# Side-chain replacements in a minibinder against an Ancylobacter GAF domain-containing protein

The target is a GAF domain-containing protein from Ancylobacter.

Target sequence: MMMITADDYRQLGLAHLAARAPLDMFRAVEAVARARIGFGLLTMLLLSPDGEEVQRLHTTDPAHYPVSGRERLGPTAWGRHVLGERRPYLGPDPAAVRWAFPADFELIESLGLGATLNVPIVSLGCTLGSLNILHAAGAYDTRHLDAAVSLGPYLSAAYRDSLAEMSAP

Starting binder sequence: MKVAKYTEAELDALAEELARDAARLMREDPSFTGRRRIEDAVFEAQVDYEDEQGIQLSSATWDKLFLKVEAIVRAAQ

Predicted complex (target, then binder):
């Protein structure tokens, strides 16, 4: 049985038609992810055109991971895998999360999180950023990753608009 | 790779230091122009700090520091 239903995709299509700002699509995708995947933390990161920085566009935990200014994207294996090579990542346990996010691991662990799904957001071969979904250790398998991947296309236009705003005079 | 921990007082002191660095960058490098010139200078000051210290700041620490540094620089303009 498919985790995300035909009706869910139809509702995302209707949300796309009705959306007036990127936040409308961020919220629509978050709602489906909450209902069908489940998470303790969901964030959306926008990648700069030069590939050297990210900006958090959306978060479900603003106290710990606020919508904020620009962060350095350091040279990490995770960044190369997800952003550079446009490959989805499943981190099923705390060791995988620590390897992916070593600087943030202590905070992530303190929030009860030990598994991650990371999906590149792409437009015609161009990486725009990532959708990041975290939960307790052992909560995720390949079915959850596949479901998260299917949500990515509904974010591409909102990410492009966000990038255009970043670049506006 | 080192993961740094900071108290709030340490972040405040570091923010004052990095604000001076960002202001100096803006004075000395004509490339810092436009509506984002302050954010660009703050970003570079924080990158320089990480490189100088050989560390990687967590996202939470980076964001908190960025907001503090930016506020100081803007208040001085």

All structures and effects on binding described here are computational predictions, not measurements.

## Design 1

Relative to the starting binder, predicted affinity is far lower with E39->K/D40->K/S59->K. Binder D40 originally forms a salt bridge with target R70, which binder E39 only grazes, while binder S59 hydrogen-bonds to target E71 and, through its backbone, to D104. Lysines near R70 plausibly repel it, but the variant cannot be placed reliably, and no single replacement can be blamed. The starting binder remains the current lead.

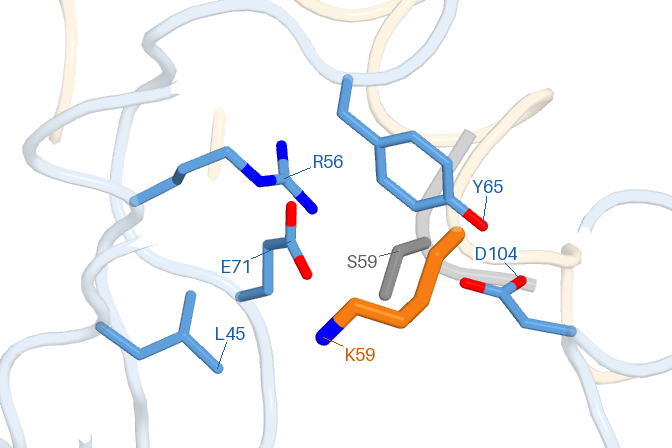
S59->K near target R56, E71 and D104, with the old side chain gray, the new one orange and target residues blue. Each close-up shows one of several predicted models, with close polar atoms joined by dashes; some don't hold up in repeat predictions, and the text doesn't count them.

## Design 2

R35->E/E50->V/S59->H is predicted to bind much worse than the current lead. In the lead, binder R35 hydrogen-bonds to the backbone of target E165, A168 and P169, and binder E50 pairs with target R72. Glutamate cannot donate those hydrogen bonds, valine has no charge, and histidine may crowd the space beside target E71. With no dependable model of the complex, these explanations remain inferences.

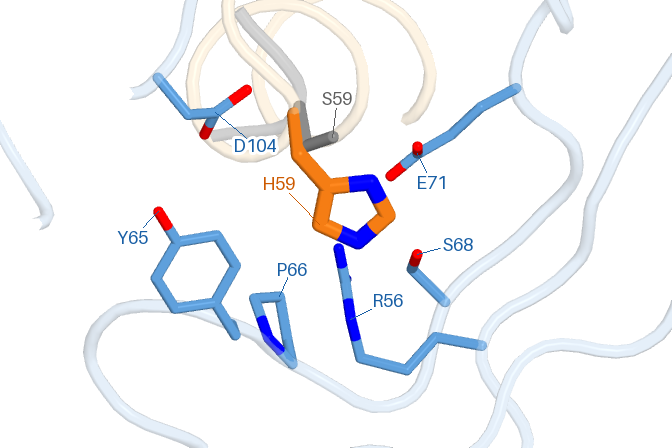
S59->H laid onto the lead's pose, near target R56, E71 and D104.

## Design 3

The predicted effect of R36->Q/D40->E/S59->E is strongly negative. Binder R36 normally hydrogen-bonds to the backbone of target E165 and M166, which the shorter glutamine may not reach. Binder E40 keeps the charge that suits target R70 but adds length, and binder E59 would bring an acid close to target E71 and D104. Repulsion there is plausible, although no clear binding mode emerges to confirm it.

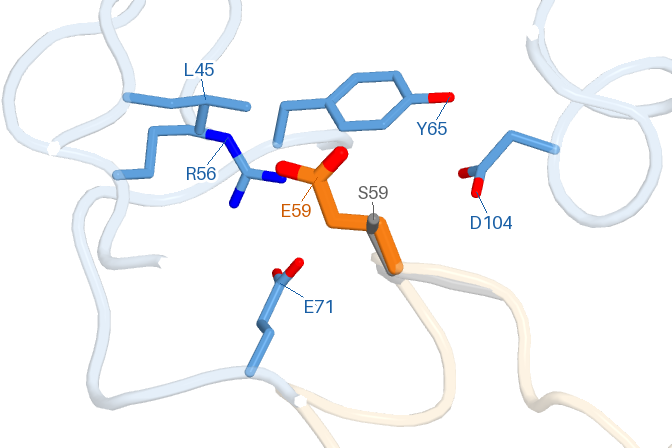
S59->E superimposed on the lead's pose, with target R56, Y65, E71 and D104.

## Design 4

With K5->R/E50->D/S59->V, predicted affinity decreases sharply. The lead's K5 and E50 form salt bridges with target E106 and R72, respectively, and both replacements preserve charge while altering reach. Valine removes the hydroxyl that binder S59 offers target E71, and the variant's placement is uncertain. All four replacements of S59 accompany large losses, suggesting that a small polar residue suits this site, though none is tested alone.

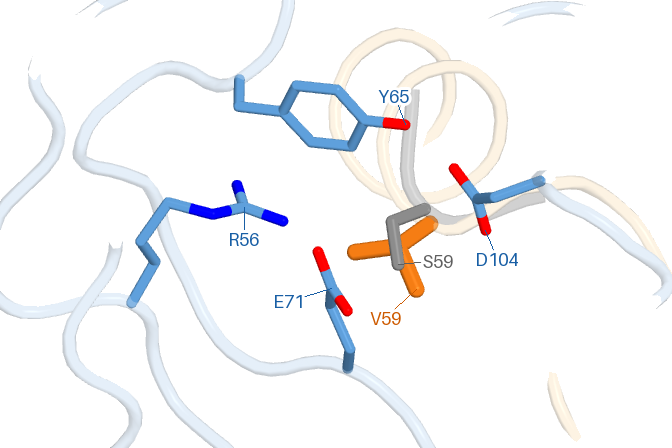
S59->V laid onto the lead's pose, beside target R56, Y65, E71 and D104.

## Design 5

F43->L/E50->L/W62->A is predicted to be very harmful. Binder F43 and W62 both lie against target R70, E71 and R72; F43 also meets target E53, and W62 hydrogen-bonds to the R70 backbone. Broad aromatic faces can cover the long side chains of such a charged loop. Losing both rings, along with the salt bridge from binder E50, may explain why no convincing complex forms.

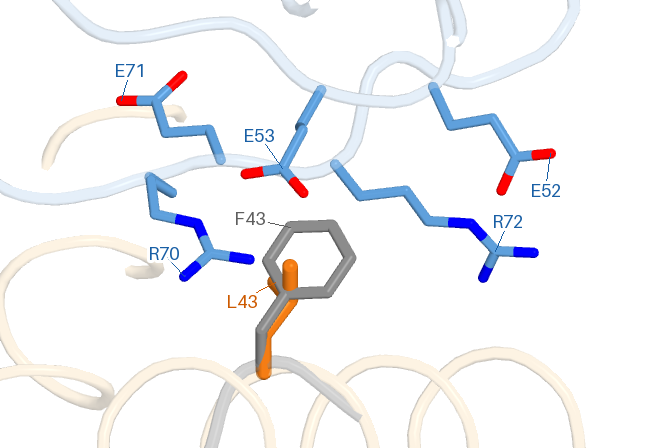
F43->L overlaid on the lead's pose, with target E53, R70, E71 and R72.

## Design 6

The single replacement S58->H gives far lower predicted affinity. Binder S58, in the loop just before helix 3, rests against target A103 and D104. An imidazole ring may fit poorly at such close range or disturb the start of the helix, but the variant's position is too uncertain to tell.

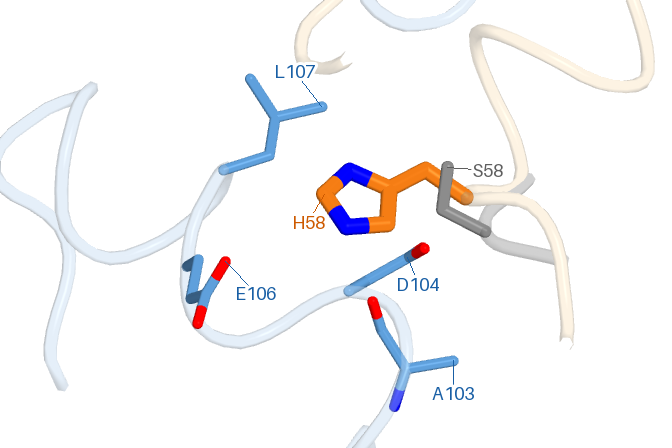
S58->H near target A103, D104, E106 and L107.

## Design 7

W62->R is predicted to bind far worse. The binder's tryptophan supplies both a flat surface against target R70 to R72 and a hydrogen bond to the R70 backbone. Arginine can also donate hydrogen bonds, but it lacks the ring and brings positive charge toward two target arginines. Either difference could account for the absence of a well-defined complex.

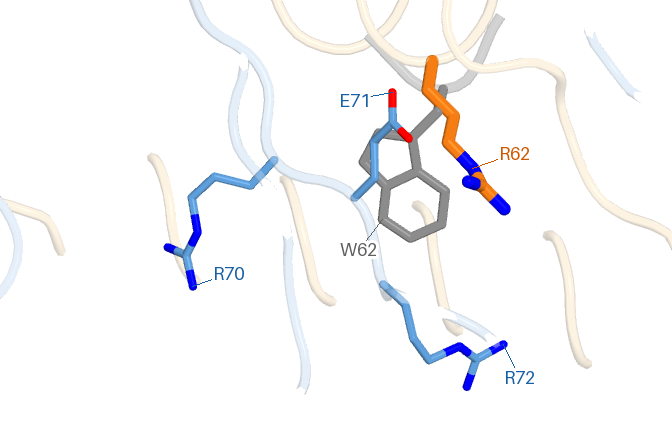
W62->R beside target R70, E71 and R72.

## Design 8

For M1->R/E50->H/F66->Y, the predicted effect is large and negative. In the lead, binder M1 touches target P102 and binder F66 only brushes target R70. Both positions become more polar, while histidine removes the negative charge with which binder E50 engages target R72. The variant has no reliable placement, and the three contributions cannot be separated.

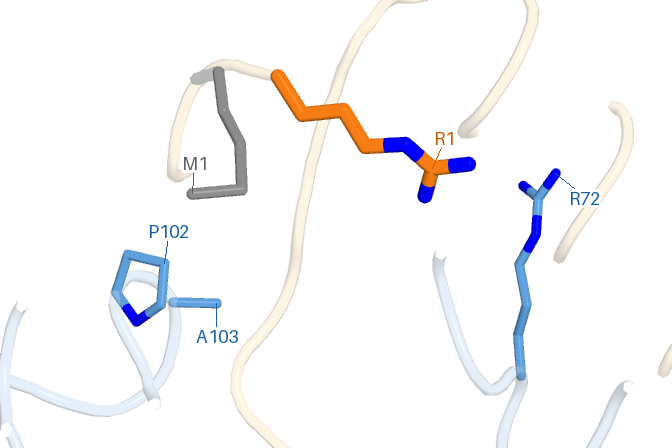
M1->R laid onto the lead's pose, near target R72, P102 and A103.

## Design 9

Predicted affinity decreases with M1->W/R35->K/V47->L. Binder W1 reaches target A103 as well as P102, binder L47 stays against target R72, and the backbone of binder A60 gains a hydrogen bond to target D104. However, binder K35 bonds only to the backbone of target P169, where arginine also reaches E165 and A168. Binder R36 loses its bond to target E165, and binder W62 its contact with target R72. A looser hold on the target's C-terminal end may outweigh the gains, since lysine cannot span acceptors as widely as arginine.

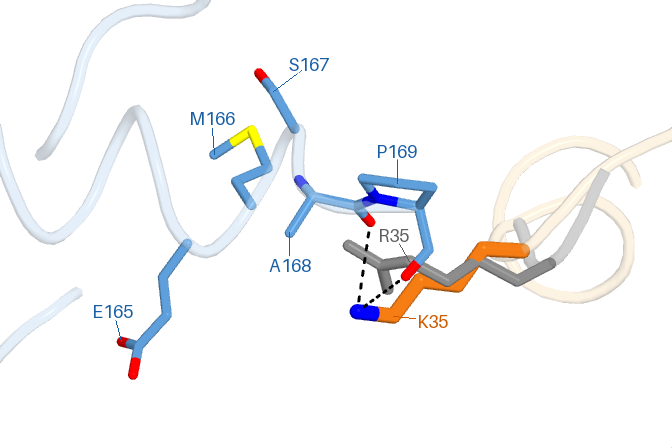
R35->K beside target residues E165 through P169.

## Design 10

On its own, E50->S is predicted to be very harmful. Serine is short and neutral, so it cannot reproduce the salt bridge between binder E50 and target R72, and the complex is no longer modelled with confidence. This suggests that the current lead depends on the glutamate, whose loss may also contribute in designs 2, 4, 5 and 8.

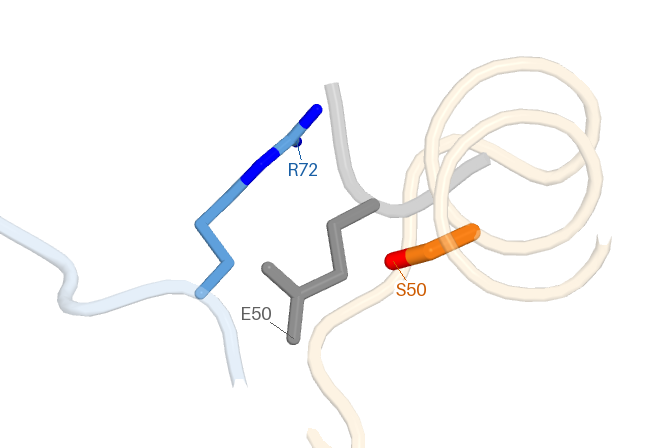
E50->S with target R72.

## Design 11

Predicted affinity is much lower after D51->Y. Binder D51, next to E50 on helix 2, also forms a salt bridge with target R72. Tyrosine could in principle stack against an arginine, but no credible arrangement appears. Either the lost charge or the added bulk could be responsible.

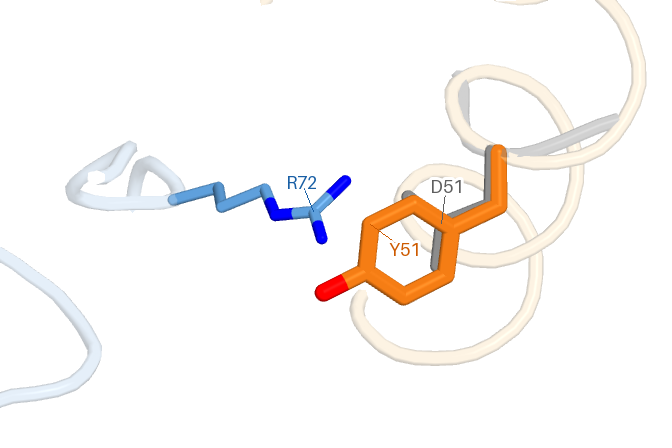
D51->Y superimposed on the lead's pose, next to target R72.

## Design 12

D51->L has a strongly negative predicted effect. Leucine is nearer to aspartate in size and shape, yet it cannot pair with target R72, and the binder again finds no settled position. Taken with the tyrosine result, this points to lost charge more than bulk as the likely problem in this lead.

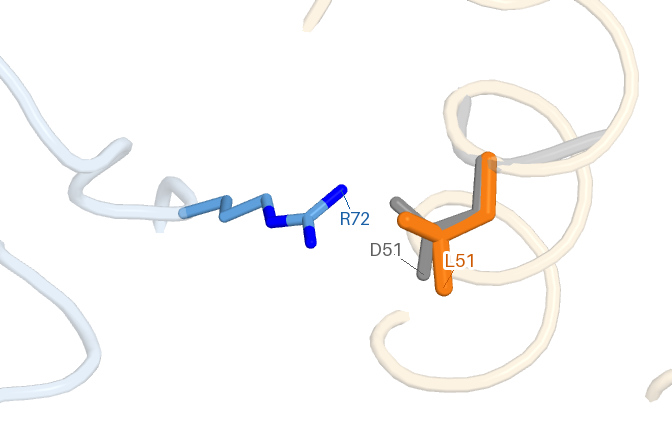
D51->L overlaid on the lead's pose, next to target R72.

## Design 13

Predicted affinity increases with S58->N. Binder N58 keeps the contact with target D104 but not A103, and neighboring S59 gains a side-chain hydrogen bond to D104. Meanwhile, binder R36 loses its bond to target E165, and binder D63 disengages from target S68. Asparagine, like serine and more readily than histidine, caps the start of a helix, so it may position helix 3 favorably. This design becomes the current lead.

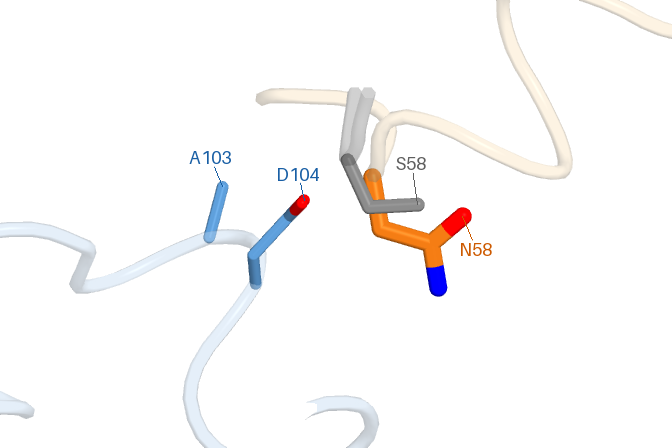
S58->N beside target A103 and D104.

## Design 14

Added to the new lead, V47->F/A60->S/D63->S is predicted to bind better. Binder F47 presents a ring to target R72 in place of valine. Whereas binder A60 hardly reaches the target, S60 hydrogen-bonds to the backbone of target H64, rests on Y65 and bonds through its own backbone to D104. Binder S63 trades a salt bridge with target R56 for a hydrogen bond, stays against P66 and bonds through its backbone to S68, while removing a negative charge close to target E71.

Elsewhere, binder S59 exchanges its side-chain bond to target D104 for one to R56, binder K64 meets target P66, and binder D51 loses its salt bridge with target R72. Less repulsion and new hydrogen bonds plausibly explain the gain, though no replacement is isolated. All three are carried forward in the current lead.

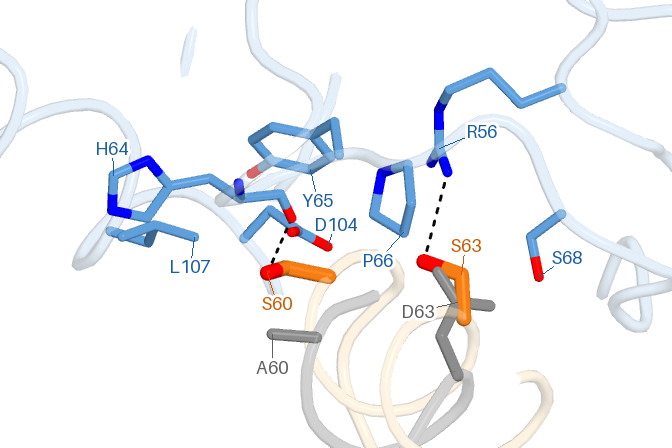
D63->S and A60->S among target R56, H64, Y65, P66, S68 and D104.

## Design 15

N58->D is predicted to bind worse than the current lead. Binder D58 still lies against target A103 and D104, but now puts a negative charge next to the D104 carboxylate. Because the two side chains are almost identical in shape, repulsion is the likely cause, and an added contact between binder W62 and target R70 does not offset it.

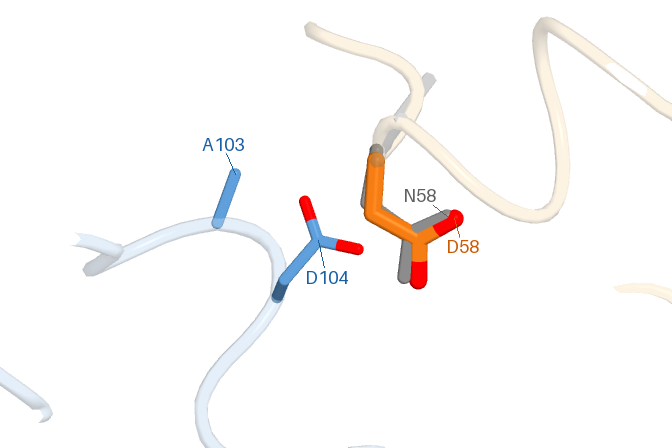
N58->D beside target A103 and D104.

## Design 16

With L67->F, predicted affinity decreases steeply. Binder L67, on helix 3, nestles against target P66 and S68. A larger, rigid ring may be unable to follow this loop as leucine does, although the variant yields no trustworthy structure in which to check. Leucine is retained.

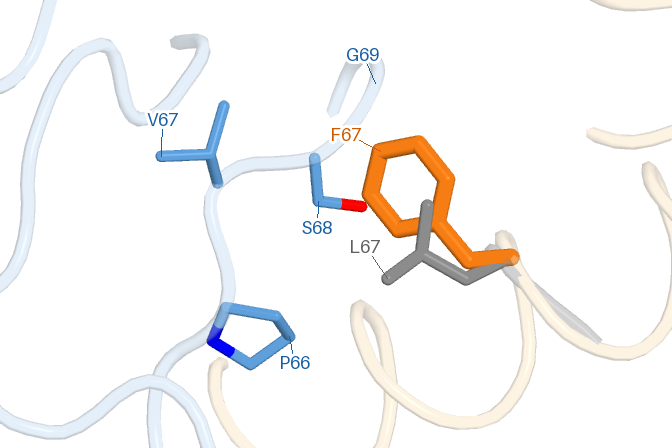
L67->F laid onto the lead's pose, near target P66, V67, S68 and G69.

## Design 17

R37->A/E44->D/E70->Q is predicted to be helpful. Binder positions 37 and 44 lie on helix 2 and position 70 on helix 3, and none makes a persistent contact with the target before or after replacement. The contacts therefore do not explain the gain. This design becomes the current lead.

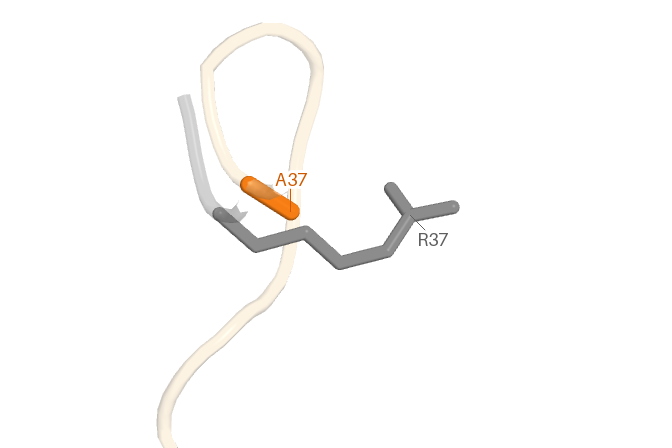
R37->A, with no target residue close enough to be drawn.

## Design 18

Predicted affinity is far lower with E39->N/S60->T/S63->A. Binder E39 makes only marginal contact with target R70, whereas both serines are closely engaged. Threonine keeps the hydroxyl of binder S60 but adds a methyl group that may crowd target H64 and Y65, and alanine removes the hydroxyl that binder S63 offers target R56. No reliable complex shows which matters most, and the lead is unchanged.

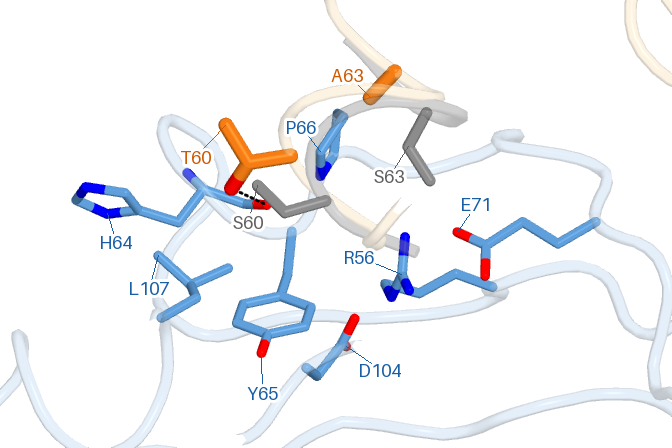
S60->T and S63->A near target R56, H64, Y65, P66 and D104.

## The final binder and what the predictions favor

Design 17 is the best overall and is predicted to bind far better than the starting binder, with a confidently modelled interface. It carries R37->A/E44->D/V47->F/S58->N/A60->S/D63->S/E70->Q.

Final binder sequence: MKVAKYTEAELDALAEELARDAARLMREDPSFTGRRAIEDAVFDAQFDYEDEQGIQLNSSTWSKLFLKVQAIVRAAQ

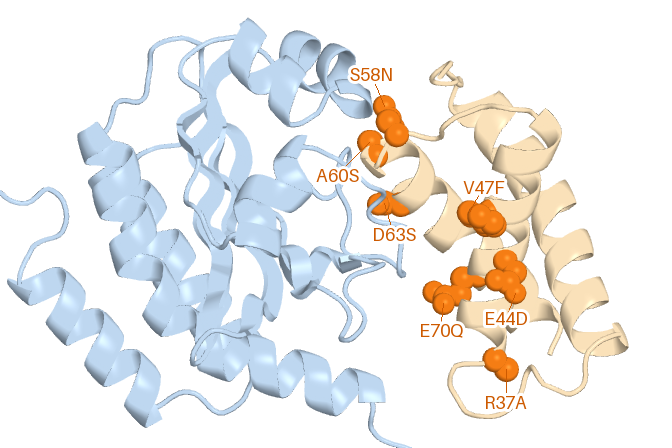
The final complex, with the target pale blue, the binder pale orange and side chains that differ from the start as orange spheres.

The predictions favor small, neutral, hydrogen-bonding residues around the start of binder helix 3. There, N58, S59, S60 and S63 together engage target R56, H64, E71, A103 and D104, a surface of mixed charge and accessible backbone. Histidine and aspartate are each disfavored at binder position 58, while the evidence for the serines comes from combined replacements.

Against the target's R70 to R72 loop, the models favor aromatic binder residues F43, F47 and W62, with leucine rather than phenylalanine at binder position 67 beside target P66. Around this center, binder D40 and K5 complement the charges of target R70 and E106, and binder R35 and R36 hold the target's C-terminal backbone. The acids at binder positions 50 and 51 are best kept: replacing either in the starting binder is predicted to be very harmful, although neither retains its salt bridge with target R72 in the final model.

The changes to avoid, according to these predictions, are placing like charges together, removing aromatic cover from the target's arginine-bearing loop, and adding bulk where compact side chains already fit at the start of helix 3.